# Fitting an antibody to a mixed surface on FlgD

How can one antibody satisfy a surface where opposite charges sit among greasy side chains and exposed backbone? Burying a nonpolar patch is usually favorable, but a charged or polar group that loses its water needs a replacement partner. This site on FlgD, the flagellar basal-body rod modification protein of Sphingomonas, poses that problem across its strands, loops and a helix.

The target sequence is: MQYSQVEQSIQQTGVLRNMLDKLSSDDLTSAGQLIGKTAEFDSSVSGFSDDNPAEWRWTFGAKPTTLEAEVLDSAGQVVARAQVTADSSGTFTWDGALAAGGKAKEGTYVLRLTAKAADGSTIPANLTSVGKVQEVVSREGELWAGIGGVALPLAKLTRVAA

The starting antibody Fv is: VH: EVQLQQSGAELVRPGASVKLSCTASGFTYDDYSAHWVKQRPEQGLEWIGRILLENGSTRYAPKFQDKATITADTSSNTAYLQLSSLTSEDTAVYYCTRVGESLFHDNVYWGQGTTLTVSS VL: DIQMTQTTSSLSASLGDRVTISCRASQDILGQLNWYQQKPDGTVKLLIYYTSKLQSGVPSRFSGSGSGTDYSLTISNLEQEDIATYFCQQDLGKHSTFGGGTKLEIK

Co-folded model of the target and the binder:
């Protein structure tokens, strides 16, 4: 069991490195292989639209005692809060429901996680933005993946799954 | 709302160096790159280069490769443009821009511009 | 580098007119074309990104179109506040470049 999971992780990392090596050549045709796949980016930024909820995945190095999730808009205002199970990993999907009522406008949103240990100290999160790749574009020689009506740089890509 | 405040006008002599600044406020999450753009009087816009705020990686237009140095101080949310060996051709308004991590939405912001005059 | 050309440097039109500003790239830029407005006071803002997508807060009378090497910005029902210089920009290449600008004046 443990060897199998480690072996799968190594294989996934190798595939991702090979894809990133190809994409560093500015080849949009090769990047088209990402379209339709679910990707994760080393970023707290996710896109929201009516057809695409914002989605994040997170992990902690230690299990927190308390965990609070806040969704921030582009001006830095908290527009939603969620109670999340205080586990060492999880996912958070936001359908645009505002704390003030109504639905959020389409755009970029940030997830802020505040996790505390039993002694009150803060536990830093490893946070990724998750989405299905809808297109790949170039911007000033860098490749970007369009997910959820936003685009994130491929340099931040950490995981690809079918 | 994101706001970019650039440093004040500069009057400098040929051969000197100058360092212009651009401080951002209102970003909370998606401040990805800082760019500098030159506009000579009665002329168009020229892209000088950009810095990626995460890792300090820079890229310059060939015309500016030996003229400009772009740096950033993430603790103060400030990007800098240093111009060296100034000549009269460097007299221009210099704009900073900030580009967010999202490509398809409200993600490009412009500063007010800084006037540089190179005169003997 | 990719060169951007706006052949019309100055354009006069009447209030209420429909105005089209053209921009050509020296090679296919795959729709990576933005339009900026520079007001007479020097203030610059993004109008259109990725050929045709309207920036938030920009009036719907602005629109963009094009593909390959040929792009245009259209202003329907011209208003006094549209007095400005309009620049196209490509951001596909490793070095971003701008067109020379088209100055719009109202008769």
């Amino acid at each position: 069991m443990q060897y199998s999971q480690v072996e799968q992780s190594i294989q996934q990392t190798g595939v991702l490195r090979n894809m990133l090596d190809k994409l560093s050549s500015d080849d949009l045709t090769s990047a088209g292989q990402l379209i339709g796949k679910t990707a994760e980016f080393d970023s707290s930024v996710s896109g929201f639209s009516d057809d695409n909820p914002a989605e994040w995945r997170w992990t902690f190095g230690a299990k927190p005692t308390t965990l609070e999730a806040e969704v921030l808009d582009s001006a830095g205002q908290v527009v939603a809060r969620a109670q999340v199970t205080a586990d060492s990993s999880g996912t958070f999907t936001w359908d645009g429901a505002l704390a003030a009522g109504g639905k959020a406008k389409e755009g970029t949103y940030v997830l802020r996680l505040t996790a505390k240990a039993a002694d009150g100290s803060t536990i830093p999160a490893n946070l990724t933005s998750v989405g299905k790749v809808q297109e790949v574009v170039s911007r000033e020689g860098e490749l970007w993946a369009g997910i959820g009506g936003v685009a994130l740089p491929l340099a931040k890509l950490t995981r690809v799954a079918a | 709302e994101v706001q970019l405040q650039q440093s004040g006008a500069e009057l400098v002599r040929p051969g000197a160096s100058v360092k212009l600044s651009c401080t951002a406020s209102g970003f909370t999450y998606d401040d990805y790159s800082a760019h500098w753009v030159k506009q000579r009087p009665e002329q168009g816009l020229e892209w000088i280069g950009r810095i990626l705020l995460e890792n300090g990686s820079t890229r310059y237009a060939p015309k500016f490769q030996d003229k400009a140095t772009i740096t950033a101080d993430t603790s103060s949310n400030t990007a800098y443009l240093q111009l060296s060996s100034l000549t009269s051709e460097d007299t221009a308004v210099y704009y900073c821009t900030r580009v967010g991590e999202s490509l398809f939405h409200d993600n490009v912001y412009w500063g007010q511009g800084t006037t540089l005059t190179v005169s003997s | 580098d990719i060169q951007m050309t706006q052949t019309t440097s100055s354009l006069s039109a009447s209030l209420g007119d429909r105005v089209t500003i053209s921009c050509r790239a020296s090679q296919d830029i795959l729709g990576q074309l933005n339009w900026y407005q520079q007001k007479p006071d020097g203030t610059v803002k993004l109008l259109i990104y990725y050929t045709s997508k309207l920036q938030s807060g920009v009036p719907s009378r602005f629109s963009g179109s094009g593909s390959g090497t040929d792009y245009s910005l259209t202003i329907s029902n011209l208003e006094q506040e549209d007095i400005a210089t309009y620049f196209c920009q490509q951001d596909l290449g490793k070095h971003s470049t701008f067109g020379g600008g088209t100055k719009l004046e109202i008769k």

Every structure and binding effect described here is predicted by computation, not measured. Each mutant is compared with the working design, the best one so far. Numbering runs sequentially along each chain, and residues without a heavy-chain or light-chain label belong to the target.

## Heavy-chain glycine 26 to leucine

What does a bulky side chain do at this spot in CDR-H1? It is expected to leave affinity about the same, so the working design stands. The glycine only grazes Ser74 and Ala75, and the leucine only Ala75, while heavy-chain Thr28 loses contact with Gly76. This rim position seems to offer little to grip.

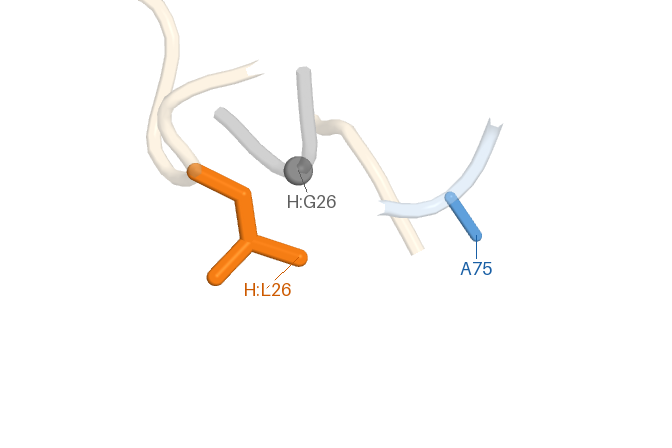
Heavy-chain glycine 26 to leucine near Ala75, with the old side chain gray, the new one orange and target residues blue. Here and below, any dashes link polar atoms that lie close in one sampled model; the text follows the consensus of the predictions, so the two can differ.

## Light-chain leucine 92 to glycine

What if this CDR-L3 side chain is removed? Predicted affinity hardly moves, and the mutation is set aside. The leucine rests against Ser138 and makes backbone hydrogen bonds to it and Gly141, whereas glycine merely brushes Ser138. Those contacts appear dispensable here.

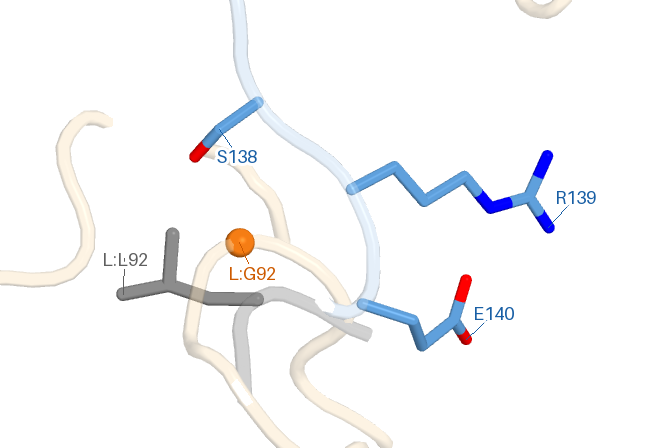
Light-chain leucine 92 to glycine beside Ser138, Arg139 and Glu140.

## Heavy-chain tyrosine 32 to phenylalanine

Does the hydroxyl on this CDR-H1 ring matter? No real change in affinity is expected, and tyrosine stays. Both rings lie against Trp144 and Pro153, suggesting that the ring supplies the fit. Elsewhere, new packing appears while the salt bridges from heavy-chain Glu54 to Lys156 and heavy-chain Arg59 to Glu142 disappear.

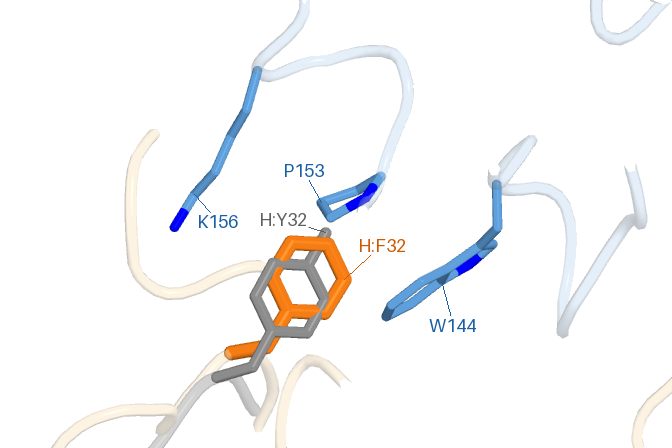
Heavy-chain tyrosine 32 to phenylalanine with Trp144, Pro153 and Lys156.

## Heavy-chain tyrosine 32 to leucine, light-chain aspartate 91 to asparagine

How does the antibody fare with one ring and one charge fewer? The pair is expected to reduce affinity and is dropped. Originally, the tyrosine covers Trp144 and Pro153, and the CDR-L3 aspartate forms a salt bridge with Arg139. The mutant cannot be placed reliably on the target, and neither mutation can be singled out.

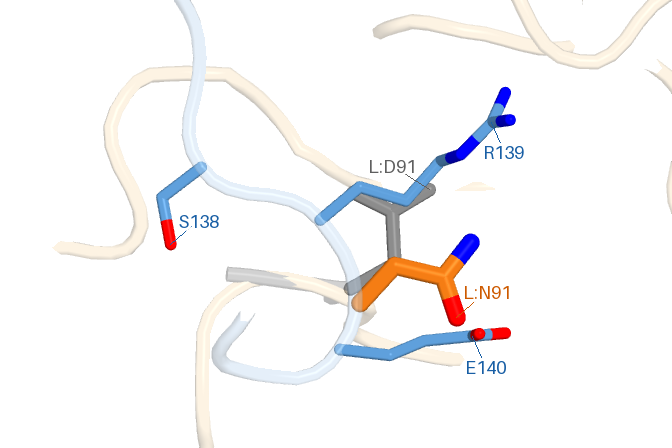
Light-chain aspartate 91 to asparagine near Ser138, Arg139 and Glu140.

## Heavy-chain phenylalanine 104 to leucine, light-chain aspartate 91 to lysine

What happens when a smaller CDR-H3 side chain accompanies a charge reversal in CDR-L3? Affinity is expected to hold roughly steady, and neither mutation is kept. Leucine touches Gly149, Val150 and Ala151 just as phenylalanine does. Lysine gives up the salt bridge with Arg139 and sits near that like charge, but pairs with Glu140 instead. Having both charges side by side may let this loop accept either partner.

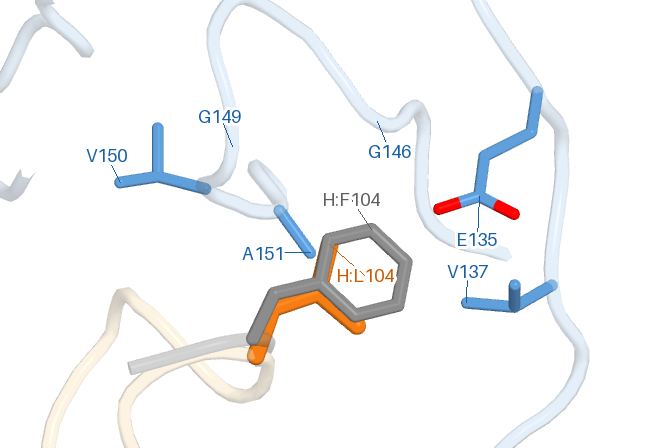
Heavy-chain phenylalanine 104 to leucine beside Gly149, Val150 and Ala151.

## Heavy-chain tyrosine 29 to tryptophan, glutamate 101 to aspartate

How do a larger ring in CDR-H1 and a shorter acid in CDR-H3 perform together? They are expected to reduce affinity and are discarded. The tyrosine nestles against Val45, Ser74 and Val110, while the glutamate hydrogen-bonds to Ser43 and pairs with Lys156. Crowding or lost reach could be responsible, but with no dependable model of the complex, the cause stays open.

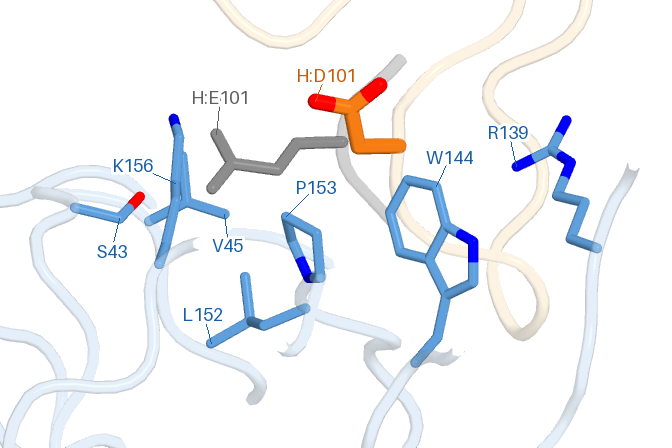
Heavy-chain glutamate 101 to aspartate among Ser43, Leu152, Pro153 and Lys156.

## Heavy-chain asparagine 107 to glutamate

What does an added negative charge do here in CDR-H3? It is expected to reduce affinity, so asparagine remains. The asparagine just skims Arg139, which might seem to invite an acid, yet the mutant has no trustworthy binding position. The contacts do not explain the loss.

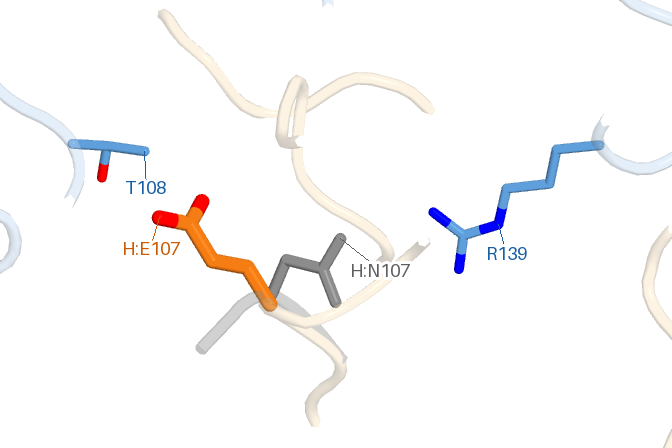
Heavy-chain asparagine 107 to glutamate near Thr108 and Arg139, with the mutant laid onto the earlier design's pose.

## Heavy-chain aspartate 31 to alanine, glutamate 101 to tyrosine

What follows when two acids become uncharged? This mutant is expected to enhance affinity and becomes the working design. Heavy-chain position 31, in CDR-H1, has no stable contact before or after. At heavy-chain position 101, the bonds to Ser43 and Lys156 give way to tyrosine packing against Val45 and Leu152, plus a backbone hydrogen bond with Ala151. A ring plausibly suits that nonpolar patch, but the antibody also shifts, and neither mutation is tested alone.

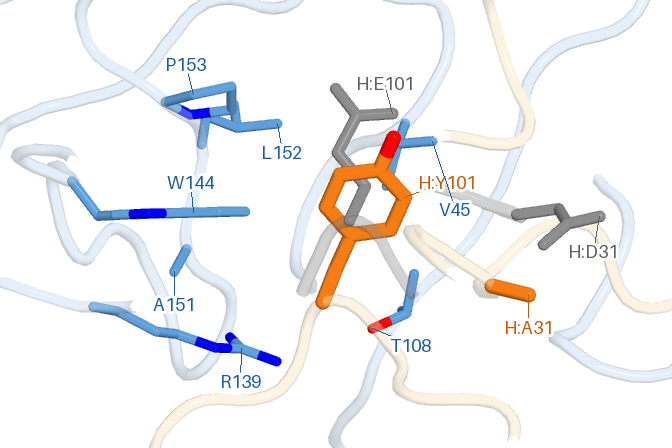
Heavy-chain glutamate 101 to tyrosine and aspartate 31 to alanine, with Val45, Ala151 and Leu152.

## Heavy-chain leucine 52 to aspartate

How does an acid compare with leucine in CDR-H2? Aspartate is expected to enhance affinity and is carried forward. Leucine has no lasting target contact, whereas aspartate forms a salt bridge with Lys156, the helix residue that heavy-chain Glu101 used to engage. That pairing probably helps, although the antibody moves again, bringing heavy-chain Glu54 to Ser43 and heavy-chain Tyr32 back to Pro153.

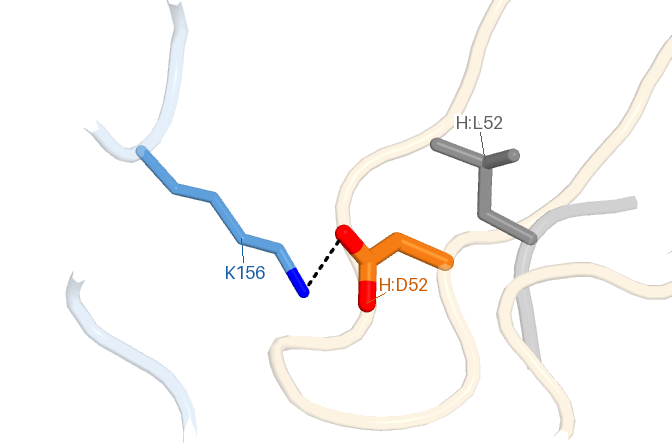
Heavy-chain leucine 52 to aspartate with Lys156.

## Heavy-chain arginine 59 to glutamine

What if this CDR-H2 residue stays polar but turns neutral? The mutation is expected to reduce affinity sharply and is rejected. Arginine hydrogen-bonds to the Glu140 backbone and forms a salt bridge with Glu142. The shorter glutamine holds neither, and heavy-chain Glu54 also lets go of Ser44. This acidic stretch seems to call for both reach and positive charge.

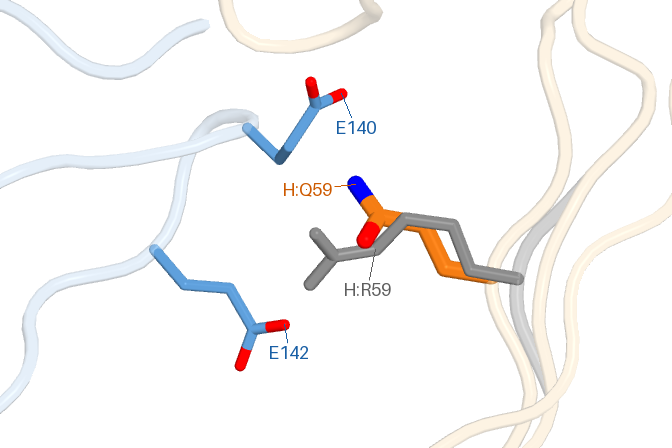
Heavy-chain arginine 59 to glutamine with Glu140 and Glu142.

## Heavy-chain tyrosine 32 to proline, arginine 59 to leucine, leucine 103 to histidine

What comes of changing all three heavy-chain loops at once? The mutant is expected to reduce affinity greatly, and the working design stands. Proline abandons the tyrosine's contacts with Trp144, Pro153 and Lys156, and the new leucine loses the arginine's hold on Glu140 and Glu142. Histidine hydrogen-bonds to Glu135 but leaves Val137. The antibody shifts, and heavy-chain Asp52 parts from Lys156. Losing the arginine may suffice to explain this, as the glutamine mutant suggests, but the three effects cannot be separated.

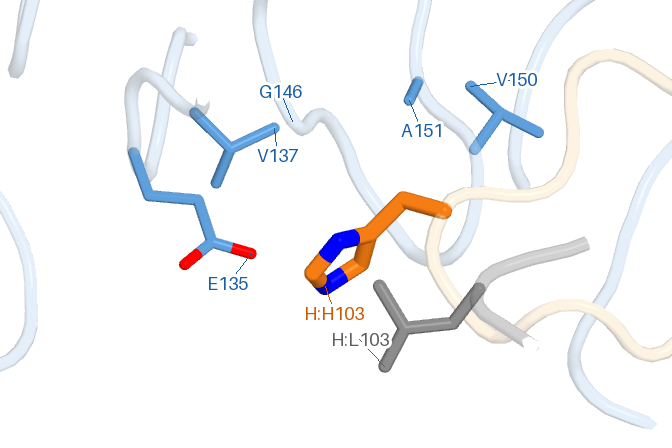
Heavy-chain leucine 103 to histidine near Glu135, Val137, Val150 and Ala151.

## Heavy-chain serine 102 to glycine

What does trimming this CDR-H3 residue do? It is expected to enhance affinity, and glycine joins the working design. Both residues hydrogen-bond to Arg139 through their backbone. Meanwhile, heavy-chain Tyr101 loses packing with Ala151, and heavy-chain Phe104 loses a bond to Arg139. The contacts do not account for the gain, though glycine may let the loop bend with less strain.

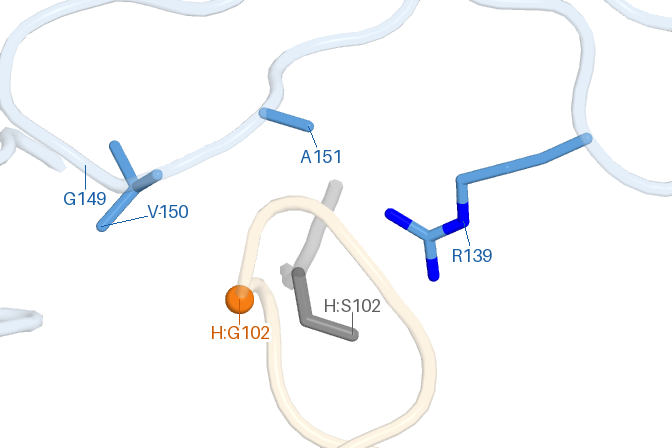
Heavy-chain serine 102 to glycine with Arg139, Gly149, Val150 and Ala151.

## Heavy-chain glycine 26 to alanine, phenylalanine 27 to leucine, aspartate 52 to glutamate

How do two CDR-H1 mutations combine with a longer acid in CDR-H2? Together they are expected to enhance affinity, and all three are adopted. The CDR-H1 residues only skim the Ser74 to Gly76 loop before and after, and glutamate keeps the salt bridge with Lys156. Heavy-chain Arg50 loses its salt bridge with Glu142. No new contact explains the improvement, and no one mutation can take the credit.

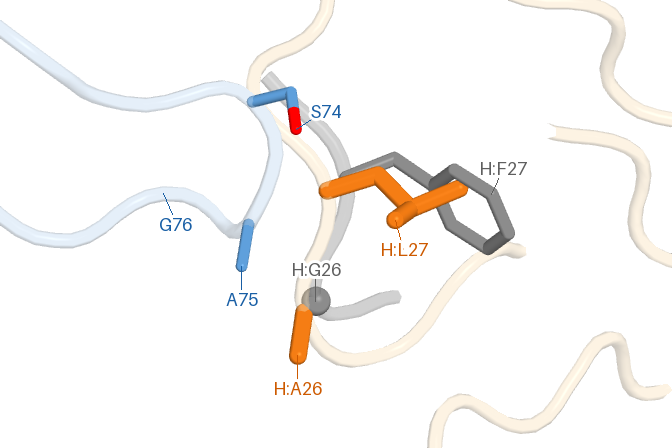
Heavy-chain phenylalanine 27 to leucine and glycine 26 to alanine beside Ser74, Ala75 and Gly76.

## Heavy-chain glutamate 54 to tyrosine

How does a ring fare in place of this CDR-H2 acid? It is expected to reduce affinity steeply, so glutamate stays. The glutamate hydrogen-bonds to Ser43 and Ser44 and pairs with Lys156. Tyrosine simply leans on Asp42, Ser43 and Ser44, and heavy-chain Glu52 loses Lys156 too. Packing seems a poor substitute for a carboxylate in this polar corner.

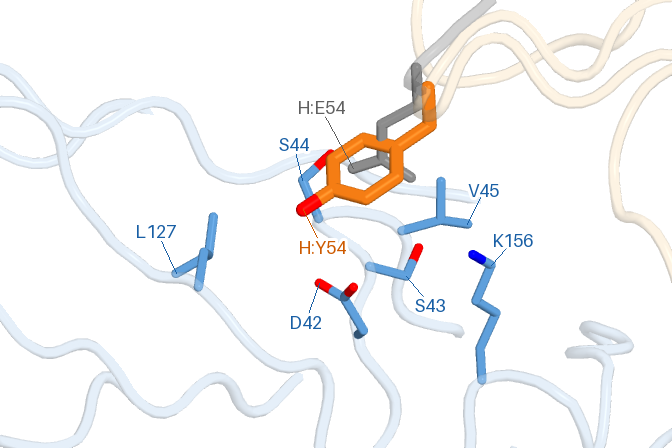
Heavy-chain glutamate 54 to tyrosine among Asp42, Ser43, Ser44 and Lys156.

## What this site asks of a binder

The best design overall carries heavy-chain Ala26, Leu27, Ala31, Glu52, Tyr101 and Gly102, with the light chain unchanged. Its interface is confidently modelled, and its predicted affinity is far above the starting antibody's.

Its sequence is: VH: EVQLQQSGAELVRPGASVKLSCTASALTYDAYSAHWVKQRPEQGLEWIGRIELENGSTRYAPKFQDKATITADTSSNTAYLQLSSLTSEDTAVYYCTRVGYGLFHDNVYWGQGTTLTVSS VL: DIQMTQTTSSLSASLGDRVTISCRASQDILGQLNWYQQKPDGTVKLLIYYTSKLQSGVPSRFSGSGSGTDYSLTISNLEQEDIATYFCQQDLGKHSTFGGGTKLEIK

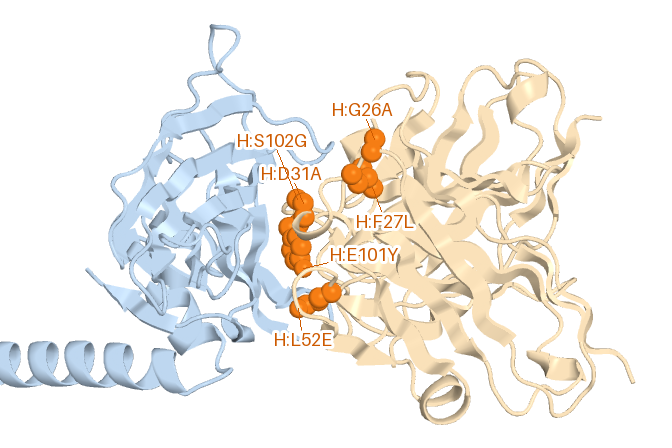
The final complex, with the target pale blue, the antibody pale orange and side chains that differ from the start as orange spheres.

The predictions favor matching each patch on its own terms. Acids at heavy-chain positions 52 and 54 meet Lys156, with the latter also bonding to Ser43 and Ser44, while heavy-chain Arg59 reaches Glu140 and Glu142. In CDR-H3, heavy-chain Tyr101 covers Val45 and Trp144, heavy-chain Leu103 lies against Val137 and Ala151, and glycine is preferred to serine between them. Light-chain residues 91 to 93 hold Glu140 and Gly141 through backbone bonds and appear to allow some side-chain variety.

The predictions most strongly disfavor giving up heavy-chain Arg59 or putting tyrosine in place of heavy-chain Glu54. They also argue against glutamate at heavy-chain position 107 and, less certainly, against losing the ring at heavy-chain position 32.